The target is an Hpt domain-containing protein from Acetobacteraceae.

Target sequence: MYDRSQGANSPVFQPGREPSAMPNDQAFLATRHGPVLAGLCADELRERHPRIQAAAAAGDFRGLQAEAHALRGVAANFGLGVLAEDLLALETAARQSDADRLRSLLGRLPDEVAKALTALGQNKP

Starting nanobody, numbered sequentially along its chain: QLQLVESGGGLVQAGGSMRLSCAASRNIELYAMGWHRQAPGKQRELVAKIKKDSPTYADSVKGRFTISRDNTKNTVYLQMNSLKVEDTAVYYCAAENLVTEETYWGQGTQVTVSS

The predicted pose of the binder on its target:
């Protein structure tokens, strides 16, 4: 059958049904960014999260602040709003030398990263 | 990893004074810094601890010893006045990471108080 470009110029039918334009959060993130970009985001999460934890263990809180800042940018670019907010809080607590808040946020961070990986369709380590 | 190096120990007469220093390899603001001591045949005991700017002292040294810190120099100090023979011990600098709760120790410096 030859090219259907003439069919693209045919009179437009008003569709009687429309698919949902808003997938659930997990499917929406995977659809919006595609599997390659979601994979690259997941790689950044898997790489930088351990650096944050290692910086805390080494007492390198300037380094922790820098890694949290960088990962927050990645999280925000991929629509991972909850994770981005938690990373902002972590960055702020480091800047303020708030040890109790740092400890609390660092304790929660593995679960929040796991949730983000799930949202990207990338929950394998 | 945080490294701690004590200095300032040695021999001193009873009633005298001595100042110990502990230099840290990294910023100490998010650490609780302290001094412990161990006399021969005894358990290591806390002498003084400072969390932020809030010092705490063992009863046996209160009023005679003062702990202080200079975060800009990554250094903690123990000023020891009115020294007694009973203060003779190896003094260890300790740092507790307030975020991870891990503790790091120096190698210790000998303080000997002679009568």
């Amino acid at each position: 059958m030859y090219d259907r470009s003439q069919g693209a110029n045919s009179p437009v039918f008003q569709p009687g049904r429309e698919p949902s334009a808003m997938p659930n959060d997990q499917a929406f993130l995977a659809t919006r960014h595609g599997p390659v970009l979601a994979g690259l985001c997941a790689d950044e999460l898997r790489e930088r999260h351990p650096r944050i934890q290692a910086a805390a263990a080494a007492g390198d809180f300037r380094g922790l602040q820098a890694e949290a800042h960088a990962l927050r940018g990645v999280a925000a670019n991929f629509g991972l709003g909850v994770l981005a907010e938690d990373l902002l809080a972590l960055e702020t607590a480091a800047r303020q030398s708030d040890a109790d808040r740092l400890r609390s946020l660092l304790g929660r961070l593995p679960d929040e990263v796991a949730k983000a990986l799930t949202a990207l369709g990338q929950n394998k380590p | 990893q945080l490294q701690l190096v004590e200095s300032g120990g040695g021999l001193v007469q009873a009633g005298g004074s001595m100042r110990l220093s502990c230099a840290a390899s990294r910023n100490i603001e998010l650490y609780a810094m302290g001094w412990h001591r161990q006399a021969p045949g005894k358990q290591r005991e806390l002498v003084a601890k400072i969390k932020k700017d809030s010092p705490t002292y063992a009863d046996s040294v209160k009023g005679r010893f003062t702990i202080s810190r200079d975060n800009t120099k990554n250094t903690v100090y123990l000023q020891m006045n009115s020294l007694k023979v009973e203060d003779t011990a190896v003094y260890y600098c300790a740092a507790e990471n307030l975020v991870t709760e891990e503790t790091y120790w120096g190698q210790g410096t000998q303080v000997t108080v002679s009568s």

Every structure here is a computed model of the complex, and every binding outcome is a prediction rather than a measurement.

## Mutant 1: K52G

K52G strips the side chain from a CDR2 lysine that only grazes target S97. The edit is predicted to be severely damaging, and the mutant has no reliable placement on the target. So marginal a contact does not explain the loss, though glycine may loosen CDR2. The starting design remains the parent sequence.

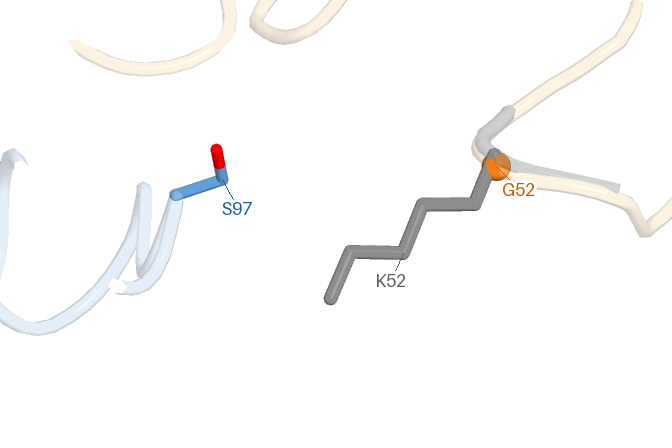
K52G laid onto the parent's pose near target S97, with the old side chain in gray, the new in orange and target residues in blue. Each close-up shows one of several predicted models, with close polar atoms joined by dashes; the description keeps to bonds found in a majority of the models.

## Mutant 2: L30Y, V99L, E101D

L30Y in CDR1 and V99L in CDR3 enlarge residues that both rest on target F61 and A99, while E101D shortens the CDR3 acid paired with target R103. We expect a far weaker binder. No convincing complex emerges; crowding around target F61 is plausible, but the three edits cannot be separated.

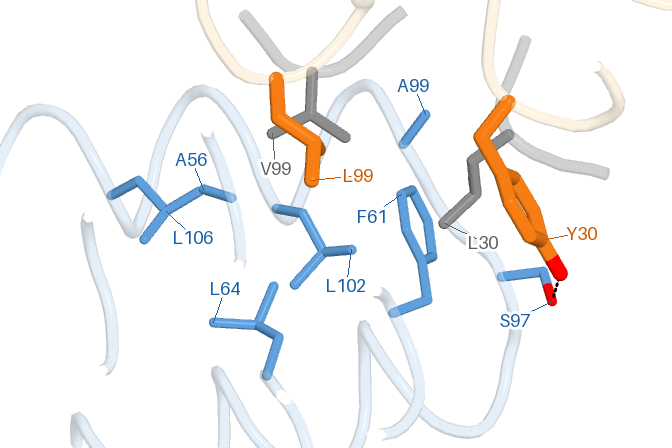
V99L and L30Y, with target residues including F61, S97, A99 and L102.

## Mutant 3: V99E

Binder V99 sits against target F61, A99 and L102, and V99E puts a carboxylate there. This is predicted to be highly damaging, leaving the binding mode unresolved. A longer, charged side chain would probably have to shed water against a nonpolar patch that offers little in return.

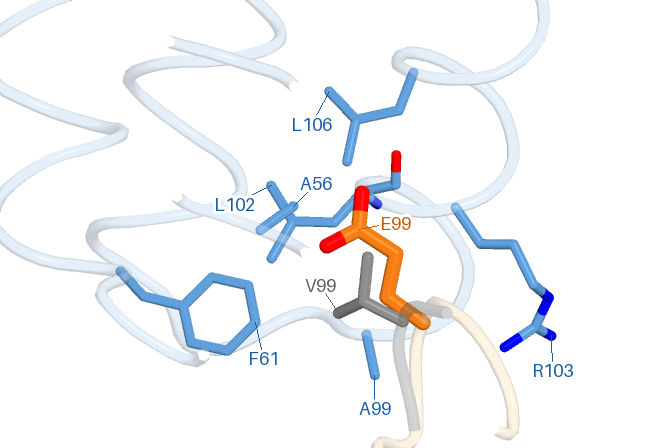
V99E superimposed on the parent's pose, among target F61, A99, L102 and R103.

## Mutant 4: E29D, Y31F, T103S

In CDR1, E29D shortens an acid that touches and hydrogen-bonds to target S97, and Y31F removes the hydroxyl from a ring lying on target G59. T103S alters a CDR3 residue with no lasting contact. The combination is predicted to be advantageous and becomes the parent sequence.

Binder D29 keeps the hydrogen bond, and F31 reaches target F61 as well as G59. Binder N97 also meets target F61, while the backbones of binder L2 and V99 gain hydrogen bonds to target A58 and R103, respectively. In exchange, binder R26 lets go of target A58 and G59, and binder L98 leaves target A99. Better nonpolar packing around target F61 may explain the gain, though no single edit can take the credit.

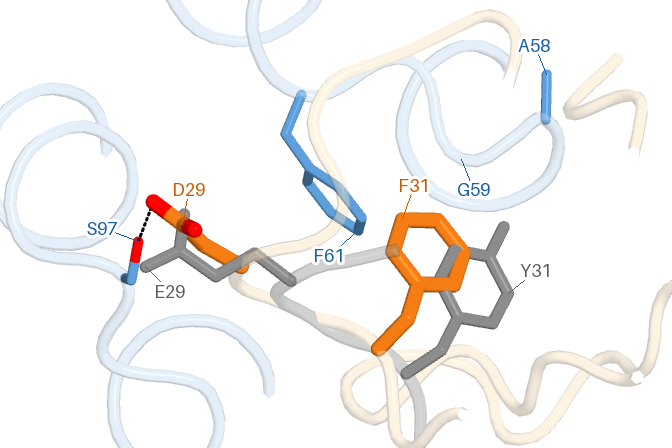
Y31F and E29D beside target A58, G59, F61 and S97.

## Mutant 5: L30S, V99F, Y104L

L30S shrinks and V99F enlarges the two side chains covering target F61, A99 and L102. Y104L replaces a CDR3 tyrosine that hydrogen-bonds to the backbone of target A57. Together they are predicted to be very damaging, with no dependable docking. Lost packing, excess bulk and a missing hydroxyl could each contribute.

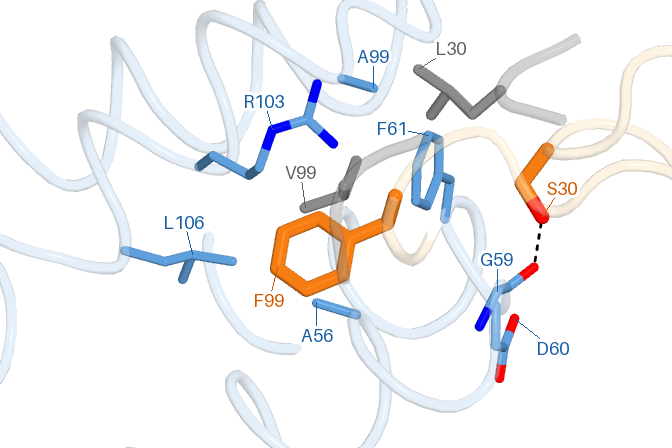
V99F and L30S, with target residues including G59, F61, A99 and R103.

## Mutant 6: V99I

V99I adds one carbon to a valine that now touches target F61, A99, L102 and R103. The mutant is expected to be a much weaker binder, and its position on the target is uncertain. Isoleucine keeps valine's branching and nonpolar character, so the likely problem is a lack of room.

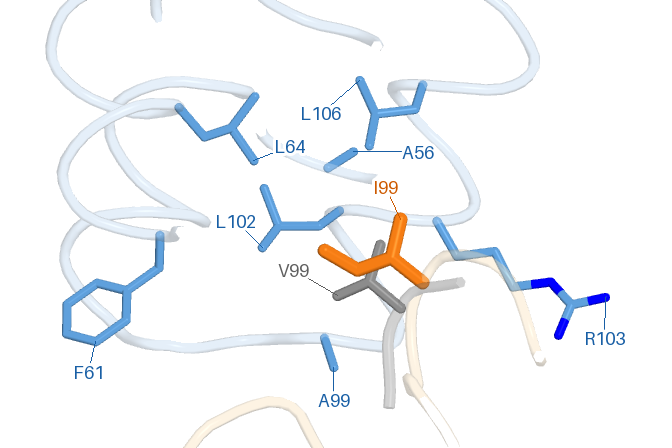
V99I surrounded by target F61, A99, L102, R103 and their neighbors.

## Mutant 7: E101D

E101D, now alone, shortens a glutamate that has no persistent target contact in the current parent sequence. A stronger binder is expected, and the edit is carried forward. Binder D101 forms a salt bridge with target R103, while binder V99 loses its backbone hydrogen bond to that arginine. The shorter acid may hold its charge in place more easily. This also suggests that mutant 2 suffered from its other edits.

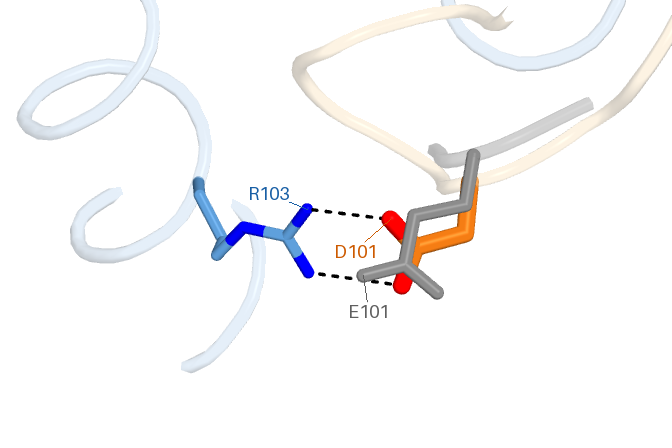
E101D next to target R103.

## Mutant 8: V99I

V99I returns with D101 in place, where the valine lies against target F61, A99 and L102. It is again predicted to be severely damaging, and no trustworthy complex results. Changing the nearby acid apparently makes no space for the extra carbon.

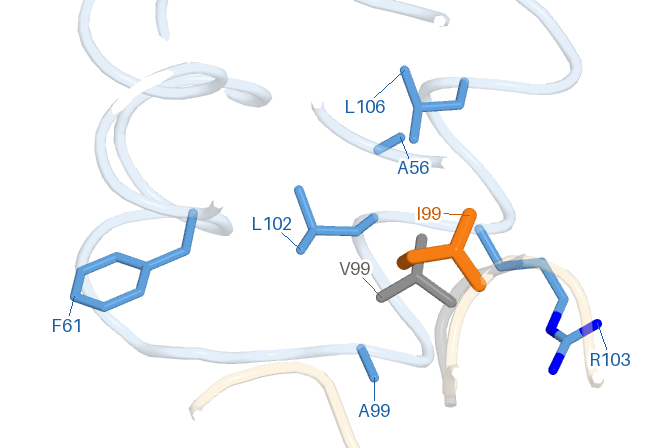
V99I with target A56, F61, A99, L102, R103 and L106.

## Mutant 9: L98I

L98I moves the branch point of a CDR3 leucine whose backbone hydrogen-bonds to target R103. This mutant is expected to be a weaker binder. Binder I98 retains that bond and even adds packing against target A99, so the contacts do not account for the result. Branching nearer the backbone might strain the loop.

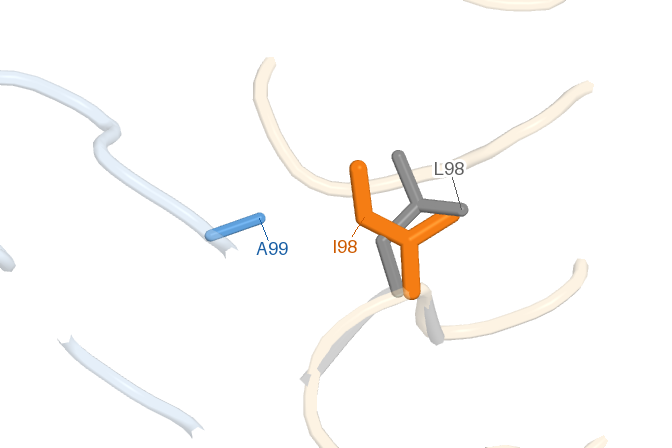
L98I alongside target A99.

## Mutant 10: R26W

In CDR1, R26 lies against target D60 and forms a salt bridge with it; R26W substitutes a neutral aromatic. The swap is predicted to be damaging. The tryptophan merely brushes target G59, and the backbone bond between binder L2 and target A58 disappears. Presumably the ring offers nothing to replace the charge pairing.

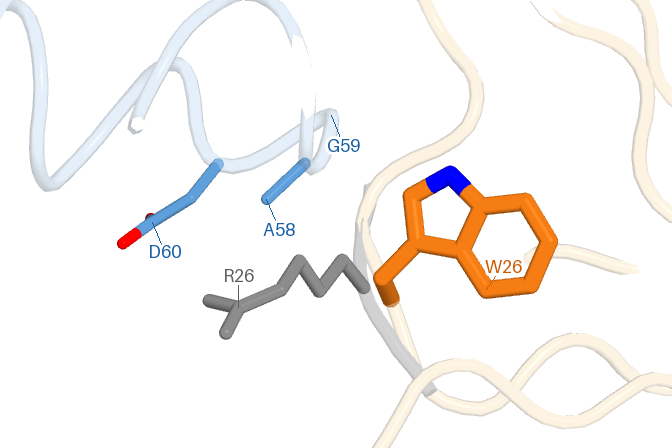
R26W near target A58, G59 and D60.

## Mutant 11: V99G

V99G removes the side chain that meets target F61, A99 and L102. The expectation is a far weaker binder, with no well-defined binding mode. Glycine probably leaves the patch unfilled and makes CDR3 floppier, so going smaller fares no better than going larger.

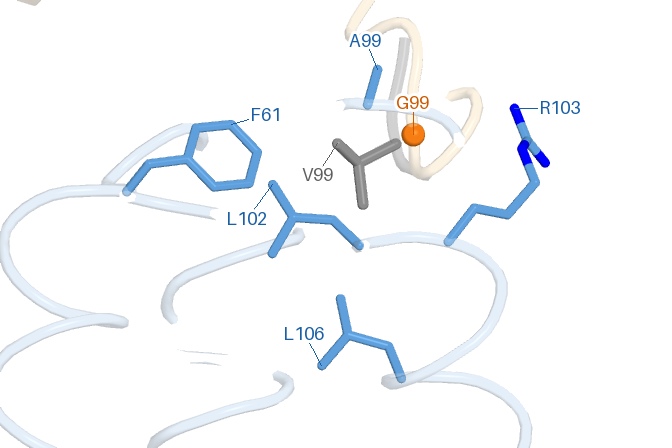
V99G laid onto the parent's pose, facing target F61, A99, L102, R103 and L106.

## Mutant 12: D29G, N97M, T100L

D29G removes an acid that only skims target S97 in this model of the parent sequence. In CDR3, N97M replaces an amide that bonds to the backbone of target A56 and touches target F61, and T100L enlarges a residue resting on that same alanine. The set is predicted to be highly damaging and cannot be placed with confidence. Methionine cannot reproduce the amide's hydrogen bonding, but either of the other edits may matter too.

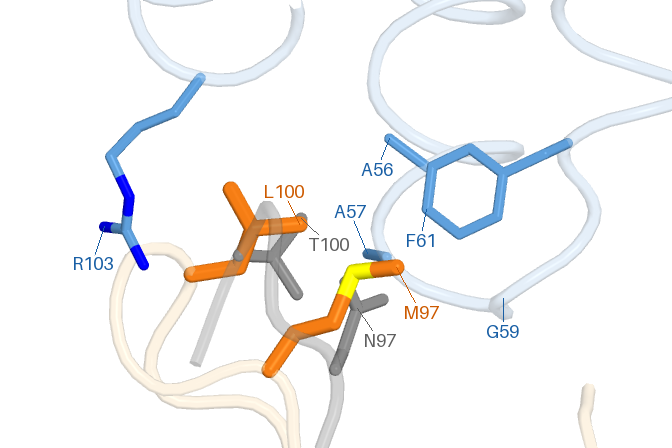
N97M and T100L overlaid on the parent's pose, near target A56, A57 and F61.

## Mutant 13: A32T, K51N, V99I

A32T in CDR1 and K51N in CDR2 change residues without stable target contacts, while V99I alters the valine on target F61, A99 and L102. We expect a much weaker binder, and no reliable arrangement is found. Given its behavior alone, V99I is probably sufficient to explain this; the other edits do not rescue it.

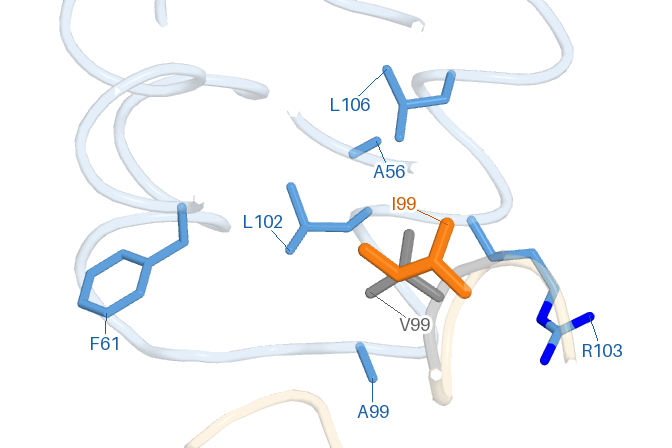
V99I amid target residues including F61, A99 and L102.

## Mutant 14: V99Y

V99Y puts a phenol ring where valine contacts target F61, A99 and L102. It is predicted to be very damaging, and the modeled complex is too uncertain to interpret. A site that seems too tight for isoleucine is unlikely to admit tyrosine.

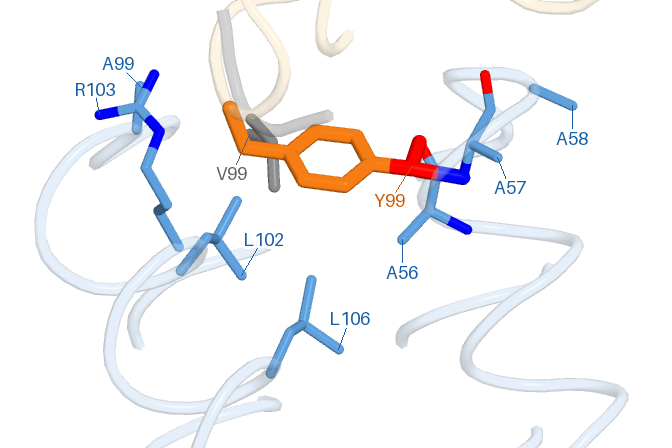
V99Y with target residues including A56, A99, L102 and R103.

## Mutant 15: L30W, D101E, Y104R

L30W enlarges the leucine spanning target F61, S97, A99 and L102. D101E lengthens the acid paired with target R103, and Y104R replaces the tyrosine bonded to the backbone of target A57. This mutant is expected to be a far weaker binder.

Binder W30 packs against target F61, A94 and L102. Binder E101 keeps the salt bridge and V99 regains its backbone bond to target R103, but binder R104 finds no steady partner. Binder L2 and R26 also lose target A58 and D60, respectively. The bulky ring may displace CDR1, although the edits are confounded.

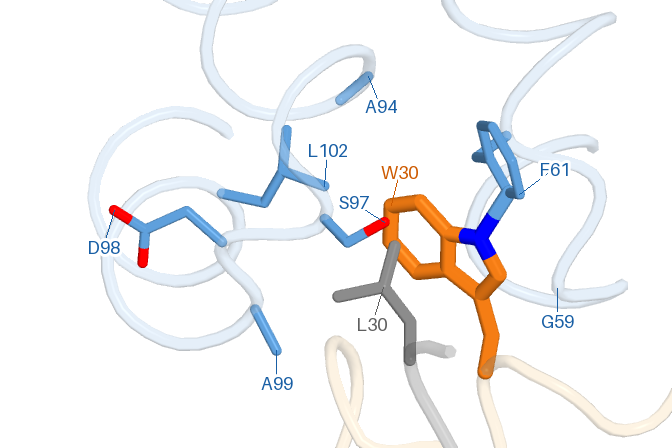
L30W among target residues including F61, A94 and L102.

## Mutant 16: L30W

Here L30W comes alone, replacing the leucine on target F61, S97, A99 and L102. It is predicted to be severely damaging by itself. The tryptophan touches the same residues, and binder R26 and N97 gain contacts with target A58 and A57, respectively. Yet binder L2 again loses its backbone bond, and R26 its salt bridge to target D60. The ring seems to fit only at the expense of these neighboring interactions.

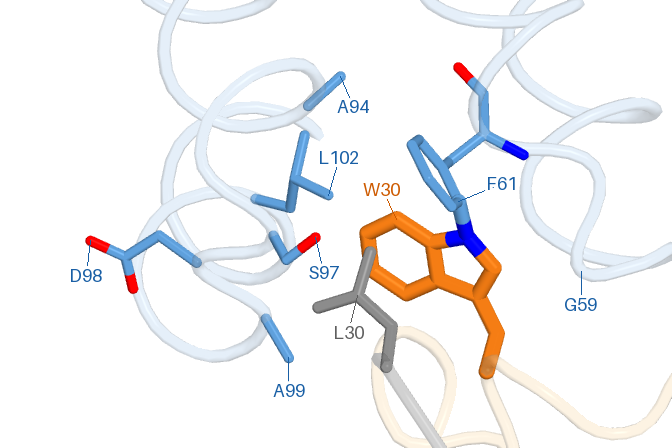
L30W with target F61, S97, A99, L102 and nearby residues.

## Mutant 17: T100V

T100V exchanges a hydroxyl for a methyl on the CDR3 residue resting against target A56. The edit is predicted to be advantageous and joins the parent sequence. Binder V100 keeps that contact and E102 now packs against target A57, although binder D101 loses its salt bridge to target R103. Valine has nearly threonine's shape, and its nonpolar surface probably suits the alanine better.

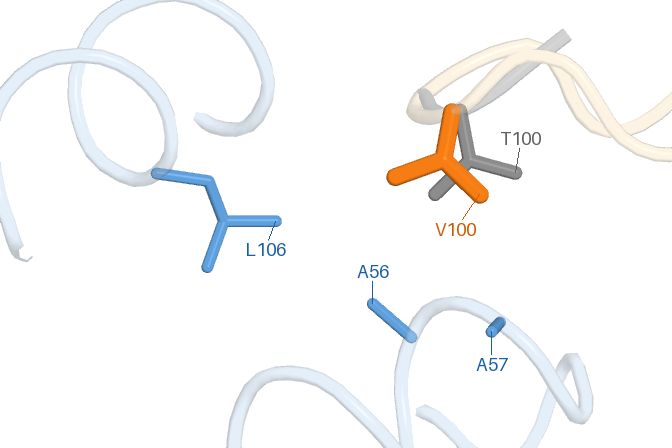
T100V beside target A56, A57 and L106.

## The best design

The best design carries E29D, Y31F, T100V, E101D and T103S, and is expected to be a far stronger binder than the starting nanobody.

Final sequence: QLQLVESGGGLVQAGGSMRLSCAASRNIDLFAMGWHRQAPGKQRELVAKIKKDSPTYADSVKGRFTISRDNTKNTVYLQMNSLKVEDTAVYYCAAENLVVDESYWGQGTQVTVSS

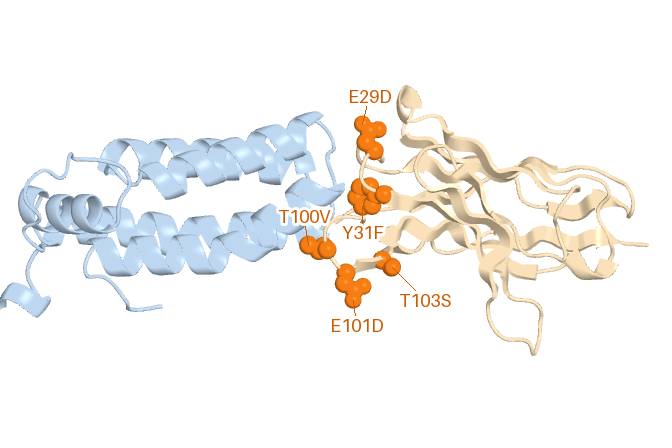
The whole final complex, with the target in pale blue, the binder in pale orange and side chains that differ from the start as orange spheres.

## What this target wants

The predictions favor closely fitted aliphatic side chains over target F61, A99 and L102: valine at binder position 99 and leucine at 30. Every replacement tried for that valine, even isoleucine, comes with a large predicted loss, as does tryptophan alone at 30. Around this core, they favor binder V100 against target A56, and F31 over target G59 and F61, although the phenylalanine was never tested alone.

At the rim, the models favor keeping binder R26 paired with target D60, along with hydrogen bonds from binder N97, Y104 and L2 to the backbone of target A56, A57 and A58, respectively, and from binder D29 to target S97. Aspartate is preferred to glutamate at binder position 101, though its salt bridge does not persist in the best design.

The predictions argue against extra bulk in the core, an acid at binder position 99, and glycine at 99 or 52. What they favor is small adjustments of length and polarity around an undisturbed nonpolar center.